User: The target is a DUF4174 domain-containing protein from Sphingomonas.

Target sequence: MRGTFTPLRRWLRVIGPLLPLTLAAAVQAQPDSAERRDLDPRLIVIFAPSRSDPNLLRQRALLRQSQRGMAERDVHVIEVVGDTVAGAHDYAAALRQRYAVPRGRFGVVLVGRDGGVKFRSAEAVVPIRIERIIDAMPMRLREMSGR

Starting nanobody, numbered sequentially along the chain: QVQLVESGGGLVQAGDSLRLSCAASGRTSSLQIMAWFRQAPGKEREFVAAITLRGGSTYYADSVRGRFTISKDNAKNTVNLRMNSLKSEDTAIYYCAAAALLFAAEIGDPDFYLYWGQGTQVTVSS

In silico complex, binder last:
Amino acid sequence: MRGTFTPLRRWLRVIGPLLPLTLAAAVQAQPDSAERRDLDPRLIVIFAPSRSDPNLLRQRALLRQSQRGMAERDVHVIEVVGDTVAGAHDYAAALRQRYAVPRGRFGVVLVGRDGGVKFRSAEAVVPIRIERIIDAMPMRLREMSGR
Amino acid sequence: QVQLVESGGGLVQAGDSLRLSCAASGRTSSLQIMAWFRQAPGKEREFVAAITLRGGSTYYADSVRGRFTISKDNAKNTVNLRMNSLKSEDTAIYYCAAAALLFAAEIGDPDFYLYWGQGTQVTVSS
Repeated sequence: MRGTFTPLRRWLRVIGPLLPLTLAAAVQAQPDSAERRDLDPRLIVIFAPSRSDPNLLRQRALLRQSQRGMAERDVHVIEVVGDTVAGAHDYAAALRQRYAVPRGRFGVVLVGRDGGVKFRSAEAVVPIRIERIIDAMPMRLREMSGR
Repeated sequence: QVQLVESGGGLVQAGDSLRLSCAASGRTSSLQIMAWFRQAPGKEREFVAAITLRGGSTYYADSVRGRFTISKDNAKNTVNLRMNSLKSEDTAIYYCAAAALLFAAEIGDPDFYLYWGQGTQVTVSS
């Protein structure tokens, strides 16, 4: 079993050489834009304090019913349950710090293709709400229109 | 949307090795996990092995751990199952499956998977 010691490679590139000391204009080049990739999936990151957390169980059941809708929107799931991570190489502590969801709390975070947080909730979220948020995003509108 | 095609099945002797391949085509960027299931005559479909397409984490049923190895080739959109030390109880139709979501607790549940191949027969004679 691999995965718990792998760093968050994609996110680390956003922070790359913090050379803002050298060129202020280059620092303003939007690290998120430089790390943006059209091929990166949208993410639902689910945080729970334990395997038995009621919100975790509810969130899994809800998303399972909507797997086709998530697949159409190129959504991948990352689960952070206690210290265990599924769906990413990252350590649990790094993901909790990055998305500001402390240990001991449930949380759901929707991350766009650009790496930005688009939505968060302290409770399980019905998938239709996630789909509506995604479908209003500019990049999703372009995907649906074929531009 | 996604099509899965298995290959590599056949008739072998106990103790032999086989390698199964599963080629994925279509909208494969949406997939998070690919797995192998098998179904022996008169039995329910059972989990064999799975691999996550991001990160490459692997999961195995207890009955095959140490004998079977799942691997992926992302450039070819294929997942392979190397089966060593085959036993007669490994005789089954082997199915490739894929899902767009990953919940580690549900990897062994065939109802979790959206896409299925047609299956490839593996027969292990004594």

Advisor: All structures and binding outcomes here come from a structure prediction model, and none is measured experimentally.

User: What does A100->V/L102->M do in the nanobody's CDR3?

Advisor: A100 touches the target's A71 and hydrogen bonds to Q67 through its backbone, while L102 rests on A86. The mutant comes out ahead in the prediction and becomes the best design so far. V100 packs against the target's Q67 and A71, and M102 reaches V77, A86 and G87. Broader nonpolar contact may outweigh the loss of backbone hydrogen bonds to Q67.

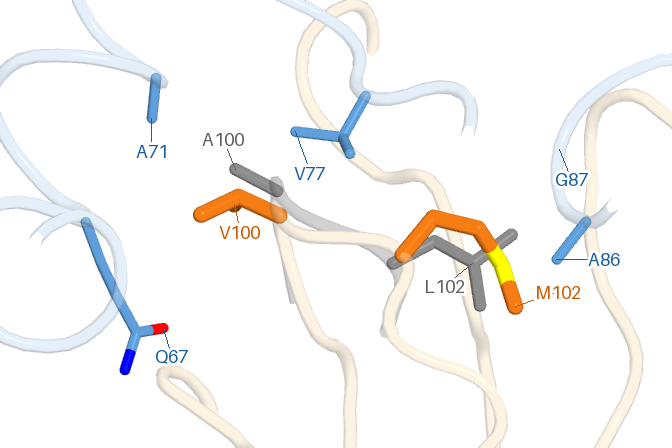
A100->V/L102->M near target Q67, A71, V77 and A86, with old side chains gray, new ones orange and target residues blue. Dashes in these pictures mark polar contacts in a single prediction; the text follows the consensus of the predictions, so the two can differ.

User: And V100->Q/L101->Q on top of that?

Advisor: V100 lies against the target's Q67 and A71, and L101 against L63, R64 and Q67. Predicted affinity is far lower, so both stay. The mutant has no reliable pose, but polar amides plausibly pay to shed water on this partly nonpolar helix face.

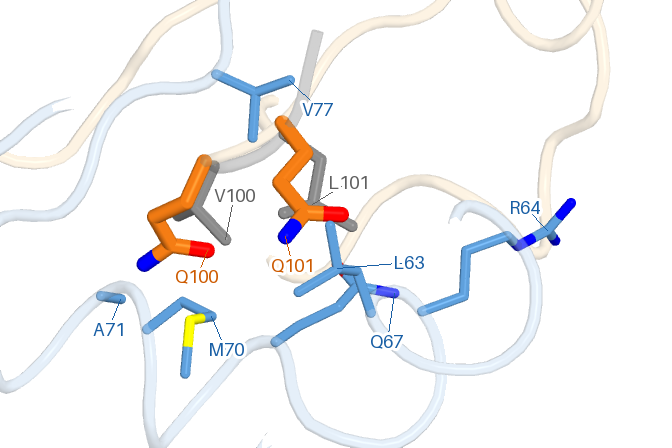
V100->Q/L101->Q overlaid on the earlier pose, near target L63, Q67 and A71.

User: What about M102->R/F103->Y?

Advisor: M102 contacts the target's V77, A86 and G87, and F103 contacts R60, L63, R64, V77 and E79. This pair is predicted to strengthen binding greatly and is carried forward. R102 packs on the target's H76 and forms a backbone-to-backbone hydrogen bond with V77. Y103 keeps L63, V77 and E79, adding a hydrogen bond to E79. The binder shifts, giving up CDR1 contacts while its L101 gains the target's M70 and V77. Better anchoring along the target strand is a likely reason, though neither substitution can be credited alone.

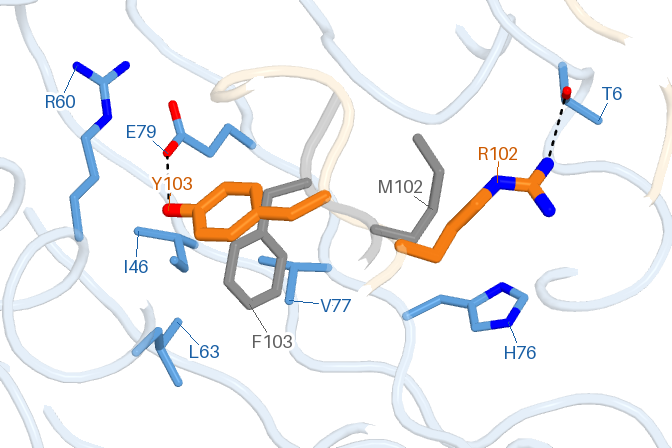
M102->R/F103->Y near target L63, H76, V77 and E79, with the old binder overlaid on the new pose.

User: How does L101->Q/Y103->W fare?

Advisor: L101 now sits on the target's Q67, M70 and V77, while Y103 touches L63 and V77 and bonds to E79. The mutant falls far behind in the prediction and is dropped. In a shifted pose, Q101 trades its packing for a hydrogen bond to the target's V75 backbone, and W103 still bonds to E79. Lost nonpolar contact or the bulkier ring could be responsible.

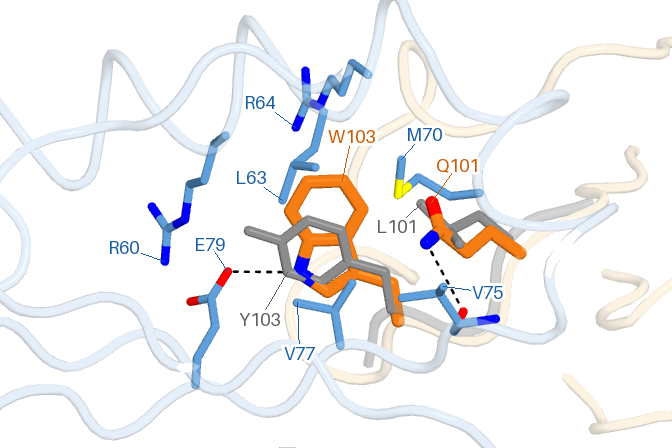
L101->Q/Y103->W beside target L63, M70, V75, V77 and E79.

User: What happens with A99->S/L101->S?

Advisor: A99 only grazes the target's Q67, whereas L101 covers Q67, M70 and V77. The change is computed to be strongly unfavorable and is not kept. The pose moves and S99 hydrogen bonds to Q67, but S101 makes almost no contact. An added polar bond apparently cannot make up for leucine's packing.

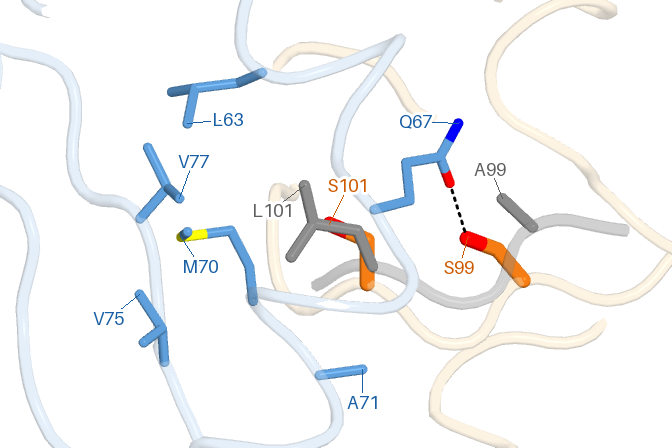
A99->S/L101->S beside target Q67, M70 and V77.

User: And V100->T/L101->N?

Advisor: V100 touches the target's Q67, R68 and A71, next to L101 on Q67, M70 and V77. Predicted affinity drops steeply, so the best design so far stands. No dependable pose emerges. The replacements roughly preserve size, which suggests that nonpolar character matters here.

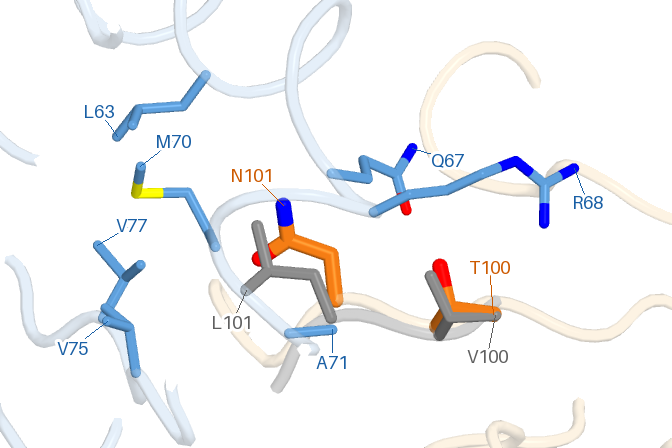
V100->T/L101->N overlaid on the earlier pose, near target Q67, M70, A71 and V77.

User: What does Y103->W/A105->L give?

Advisor: Both original residues touch the target's E79, and Y103 also packs on L63 and V77. The pair is predicted to weaken binding sharply and is discarded. The model cannot place this binder with confidence, so crowding around E79 by two larger side chains is only a guess.

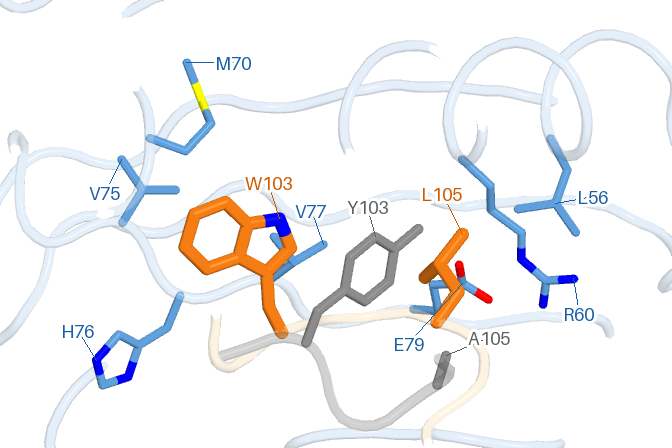
Y103->W/A105->L overlaid on the earlier pose, near target R60, V77 and E79.

User: How about L101->F/Y103->I?

Advisor: L101 and Y103 share the target's V77, with L101 also on Q67 and M70, and Y103 on L63 and E79. This mutant comes out far behind in the prediction and is set aside. Its pose is uncertain. Isoleucine cannot supply tyrosine's hydrogen bond, so hydrophobicity alone may not suffice.

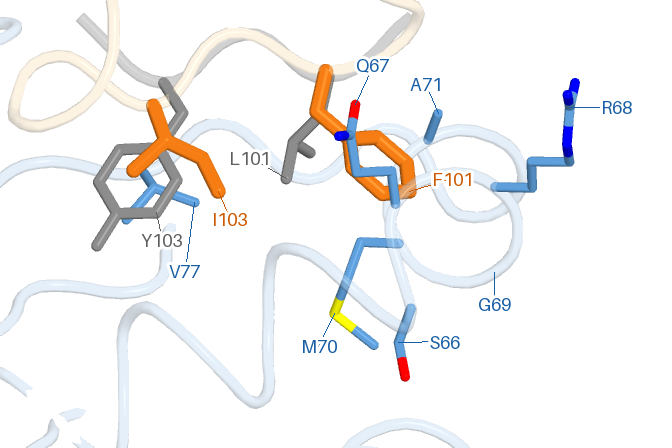
L101->F/Y103->I overlaid on the earlier pose, near target Q67, M70 and V77.

User: What about S57->Y/A104->V?

Advisor: S57, in CDR2, has no consistent contact, and A104 rests on the target's A86. Predicted affinity is higher, making this the best design so far. Y57 packs against and hydrogen bonds to the target's H89, while V104 touches G87. Tyrosine's reach probably adds a foothold outside CDR3, although valine may contribute too.

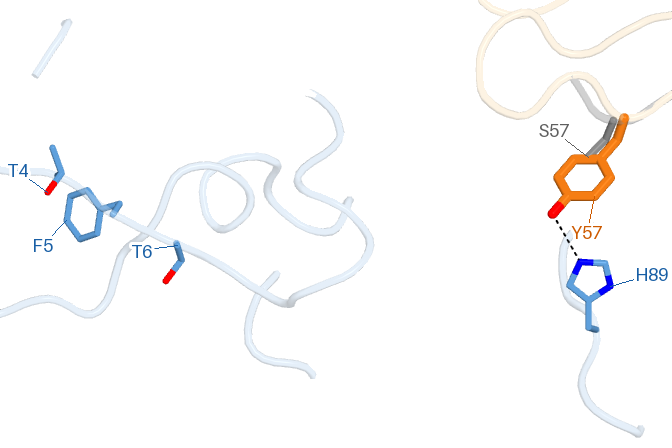
S57->Y with target T4, F5, T6 and H89.

User: What follows from Y103->F/E106->D?

Advisor: Y103 hydrogen bonds to the target's E79, and E106 forms salt bridges with R60 and R64. The computed effect is very unfavorable, so neither substitution is adopted. There is no trustworthy pose to inspect. Removing a hydroxyl and shortening an acid may loosen two polar anchors at once.

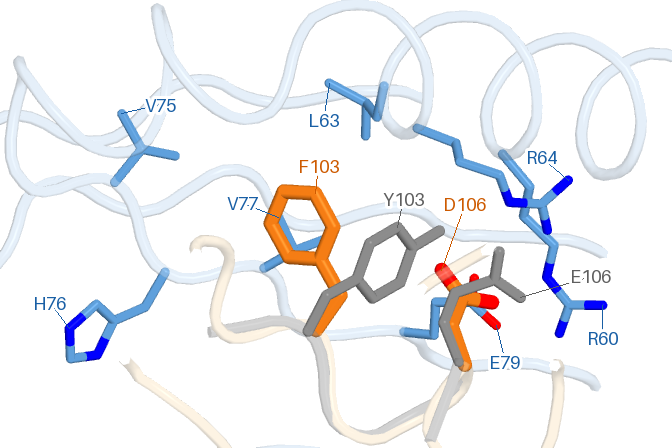
Y103->F/E106->D overlaid on the earlier pose, near target R60, R64 and E79.

User: And R102->S/Y103->F?

Advisor: R102 lies on the target's H76 and pairs with the V77 backbone, beside Y103 and its bond to E79. Predicted binding is much weaker, and the mutant is dropped. The binder shifts, and S102 bonds to the V77 backbone but leaves H76. F103 touches more target residues, including I46, yet cannot hydrogen bond to E79. Specific interactions seem to matter more than breadth of contact.

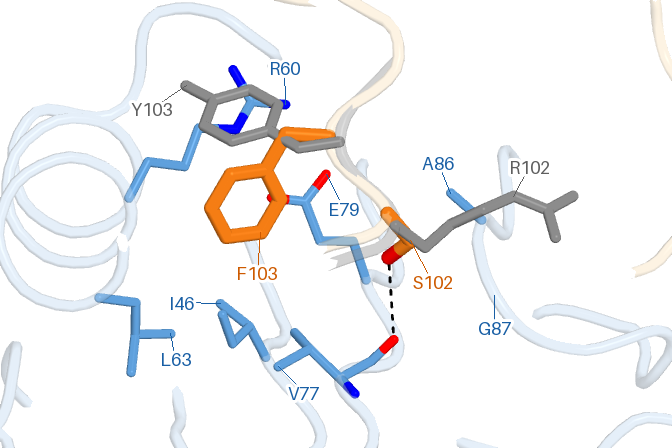
R102->S/Y103->F near target I46, V77 and E79, with the old binder overlaid on the new pose.

User: How does L101->M/E106->D compare?

Advisor: L101 contacts the target's Q67, M70 and V77, and E106 bridges R60 and R64. The mutant comes out behind in the prediction and is not retained. M101 gains the target's L63 but loses V77, and D106 reaches only R64. Either loss could contribute, though methionine's nonpolar character may limit the cost.

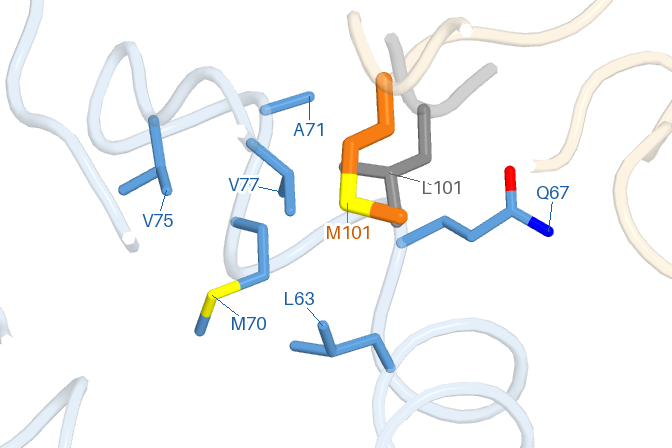
L101->M beside target L63, Q67, M70 and V77.

User: What does L101->F/F112->V do?

Advisor: L101 packs on the target's Q67, M70 and V77, while F112 meets Q67 through packing and a backbone hydrogen bond. Predicted affinity is lower, leaving the best design so far in place. F101 adds the target's L63 and V75, but V112 moves to R64, and the binder's V100 loses Q67 and R68. The larger ring may disturb its neighbor's fit against the helix.

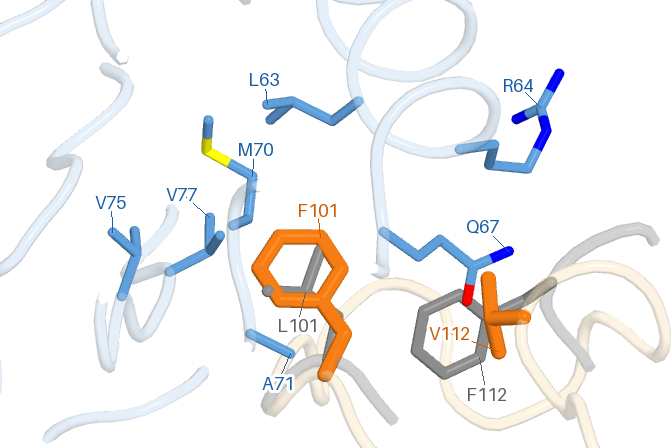
L101->F/F112->V beside target L63, R64, Q67, M70 and V75.

User: And Y103->K/E106->D?

Advisor: Y103 sits on the target's L63, V77 and E79, and E106 engages R60 and R64. These substitutions are computed to be highly unfavorable and are left out. No convincing pose results. Lysine could in principle pair with E79, but it lacks a ring to cover the nonpolar residues, and the shorter acid may add to the cost.

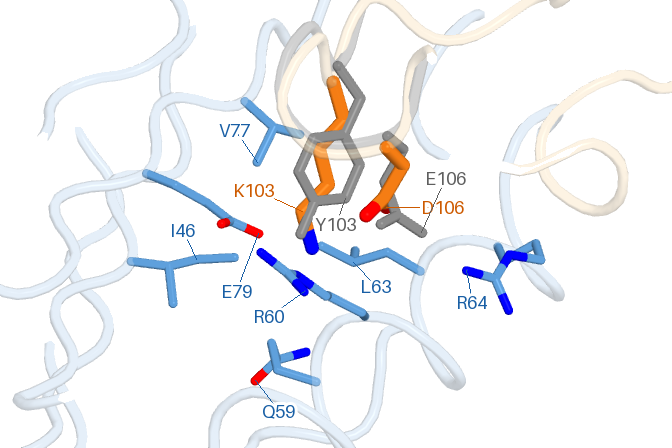
Y103->K/E106->D overlaid on the earlier pose, near target R60, L63, R64 and E79.

User: What about D109->I/F112->H?

Advisor: D109 forms a salt bridge with the target's R64, and F112 holds Q67. Predicted affinity is essentially unchanged, so the best design so far stays. The pose shifts and both new residues only brush the target, while the binder's D111 gains a backbone hydrogen bond to Q67. The original contacts appear dispensable or replaceable.

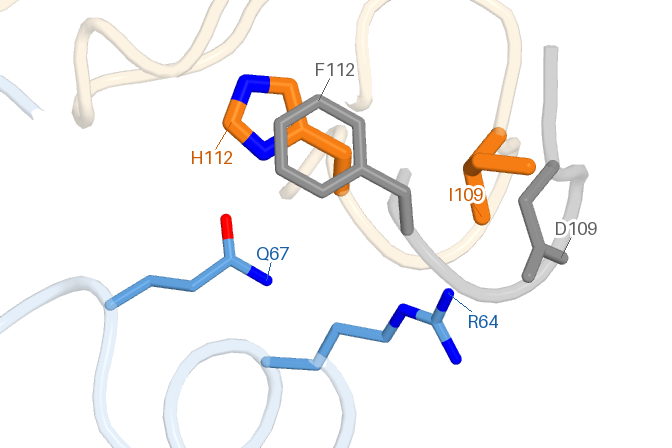
D109->I/F112->H beside target R64 and Q67.

User: How does L101->V/E106->M turn out?

Advisor: L101 covers the target's Q67, M70 and V77, and E106 pairs with R60 and R64. The mutant comes out about level in the prediction and is not carried forward. V101 packs on the target's Q67, M70 and A71, and M106 on R60. A smaller nonpolar residue seems acceptable at 101, and a long side chain at 106 may serve even without charge.

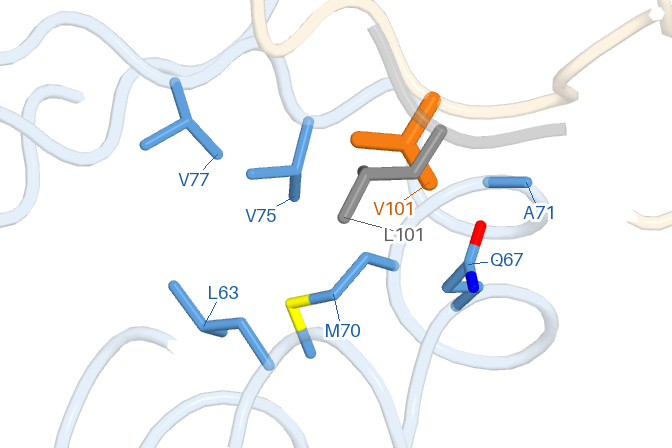
L101->V beside target Q67, M70, A71 and V77.

User: And R102->E/F112->S?

Advisor: R102 contacts the target's H76 and the V77 backbone, and F112 contacts Q67. The pair is predicted to weaken binding greatly and is not kept. E102 preserves both contacts, while S112 hardly reaches Q67. The contacts explain little, since H112 also lets go of Q67 without a net penalty. Charge reversal near the target's acidic D74 and E79 is one possibility.

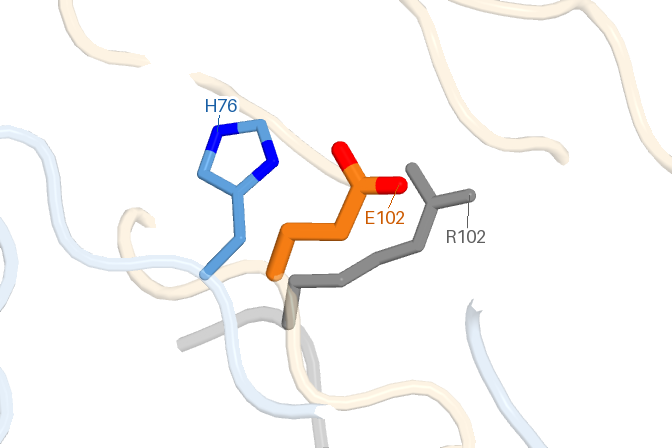
R102->E beside target H76.

User: Which design is best overall, and what does this target want?

Advisor: The best carries S57->Y/A100->V/L102->R/F103->Y/A104->V, and its predicted affinity is far higher than the starting nanobody's, with a confidently modelled interface.

Final sequence: QVQLVESGGGLVQAGDSLRLSCAASGRTSSLQIMAWFRQAPGKEREFVAAITLRGGYTYYADSVRGRFTISKDNAKNTVNLRMNSLKSEDTAIYYCAAAVLRYVAEIGDPDFYLYWGQGTQVTVSS

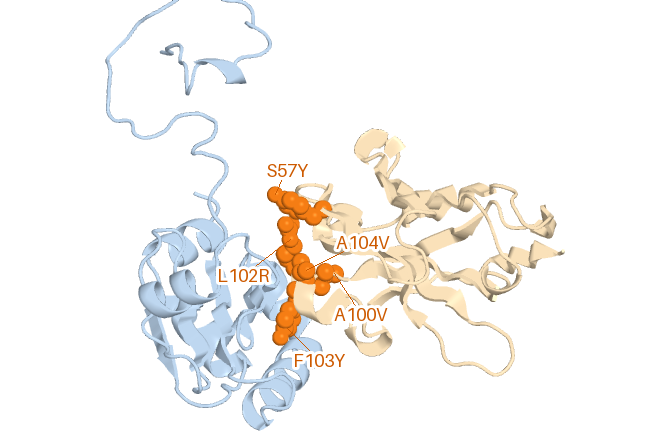
The whole final complex, with the target pale blue, the binder pale orange and side chains that differ from the start as orange spheres.

The predictions favor a CDR3 spanning the target's R60 to A71 helical face and the neighboring strand, though the paired substitutions leave each position's role an inference. Binder positions 100 and 101 suit modest nonpolar side chains against the target's Q67, M70, A71 and V77, with valine at 100 and leucine or valine at 101. Position 102 favors arginine, lying on the target's H76 and backbone-paired with V77. Position 103 favors tyrosine, which covers the target's L63 and V77 while hydrogen bonding to E79.

Around that core, the predictions favor tyrosine at 57 against the target's H89, together with valine at 104 by G87. A long side chain at 106, glutamate or possibly methionine, reaches the target's R60, while 109 and 112 look more tolerant. The changes to avoid, each seen only in mutants with lower predicted affinity, are polar residues at 100 or 101, serine or glutamate at 102, replacing Y103, and aspartate at 106.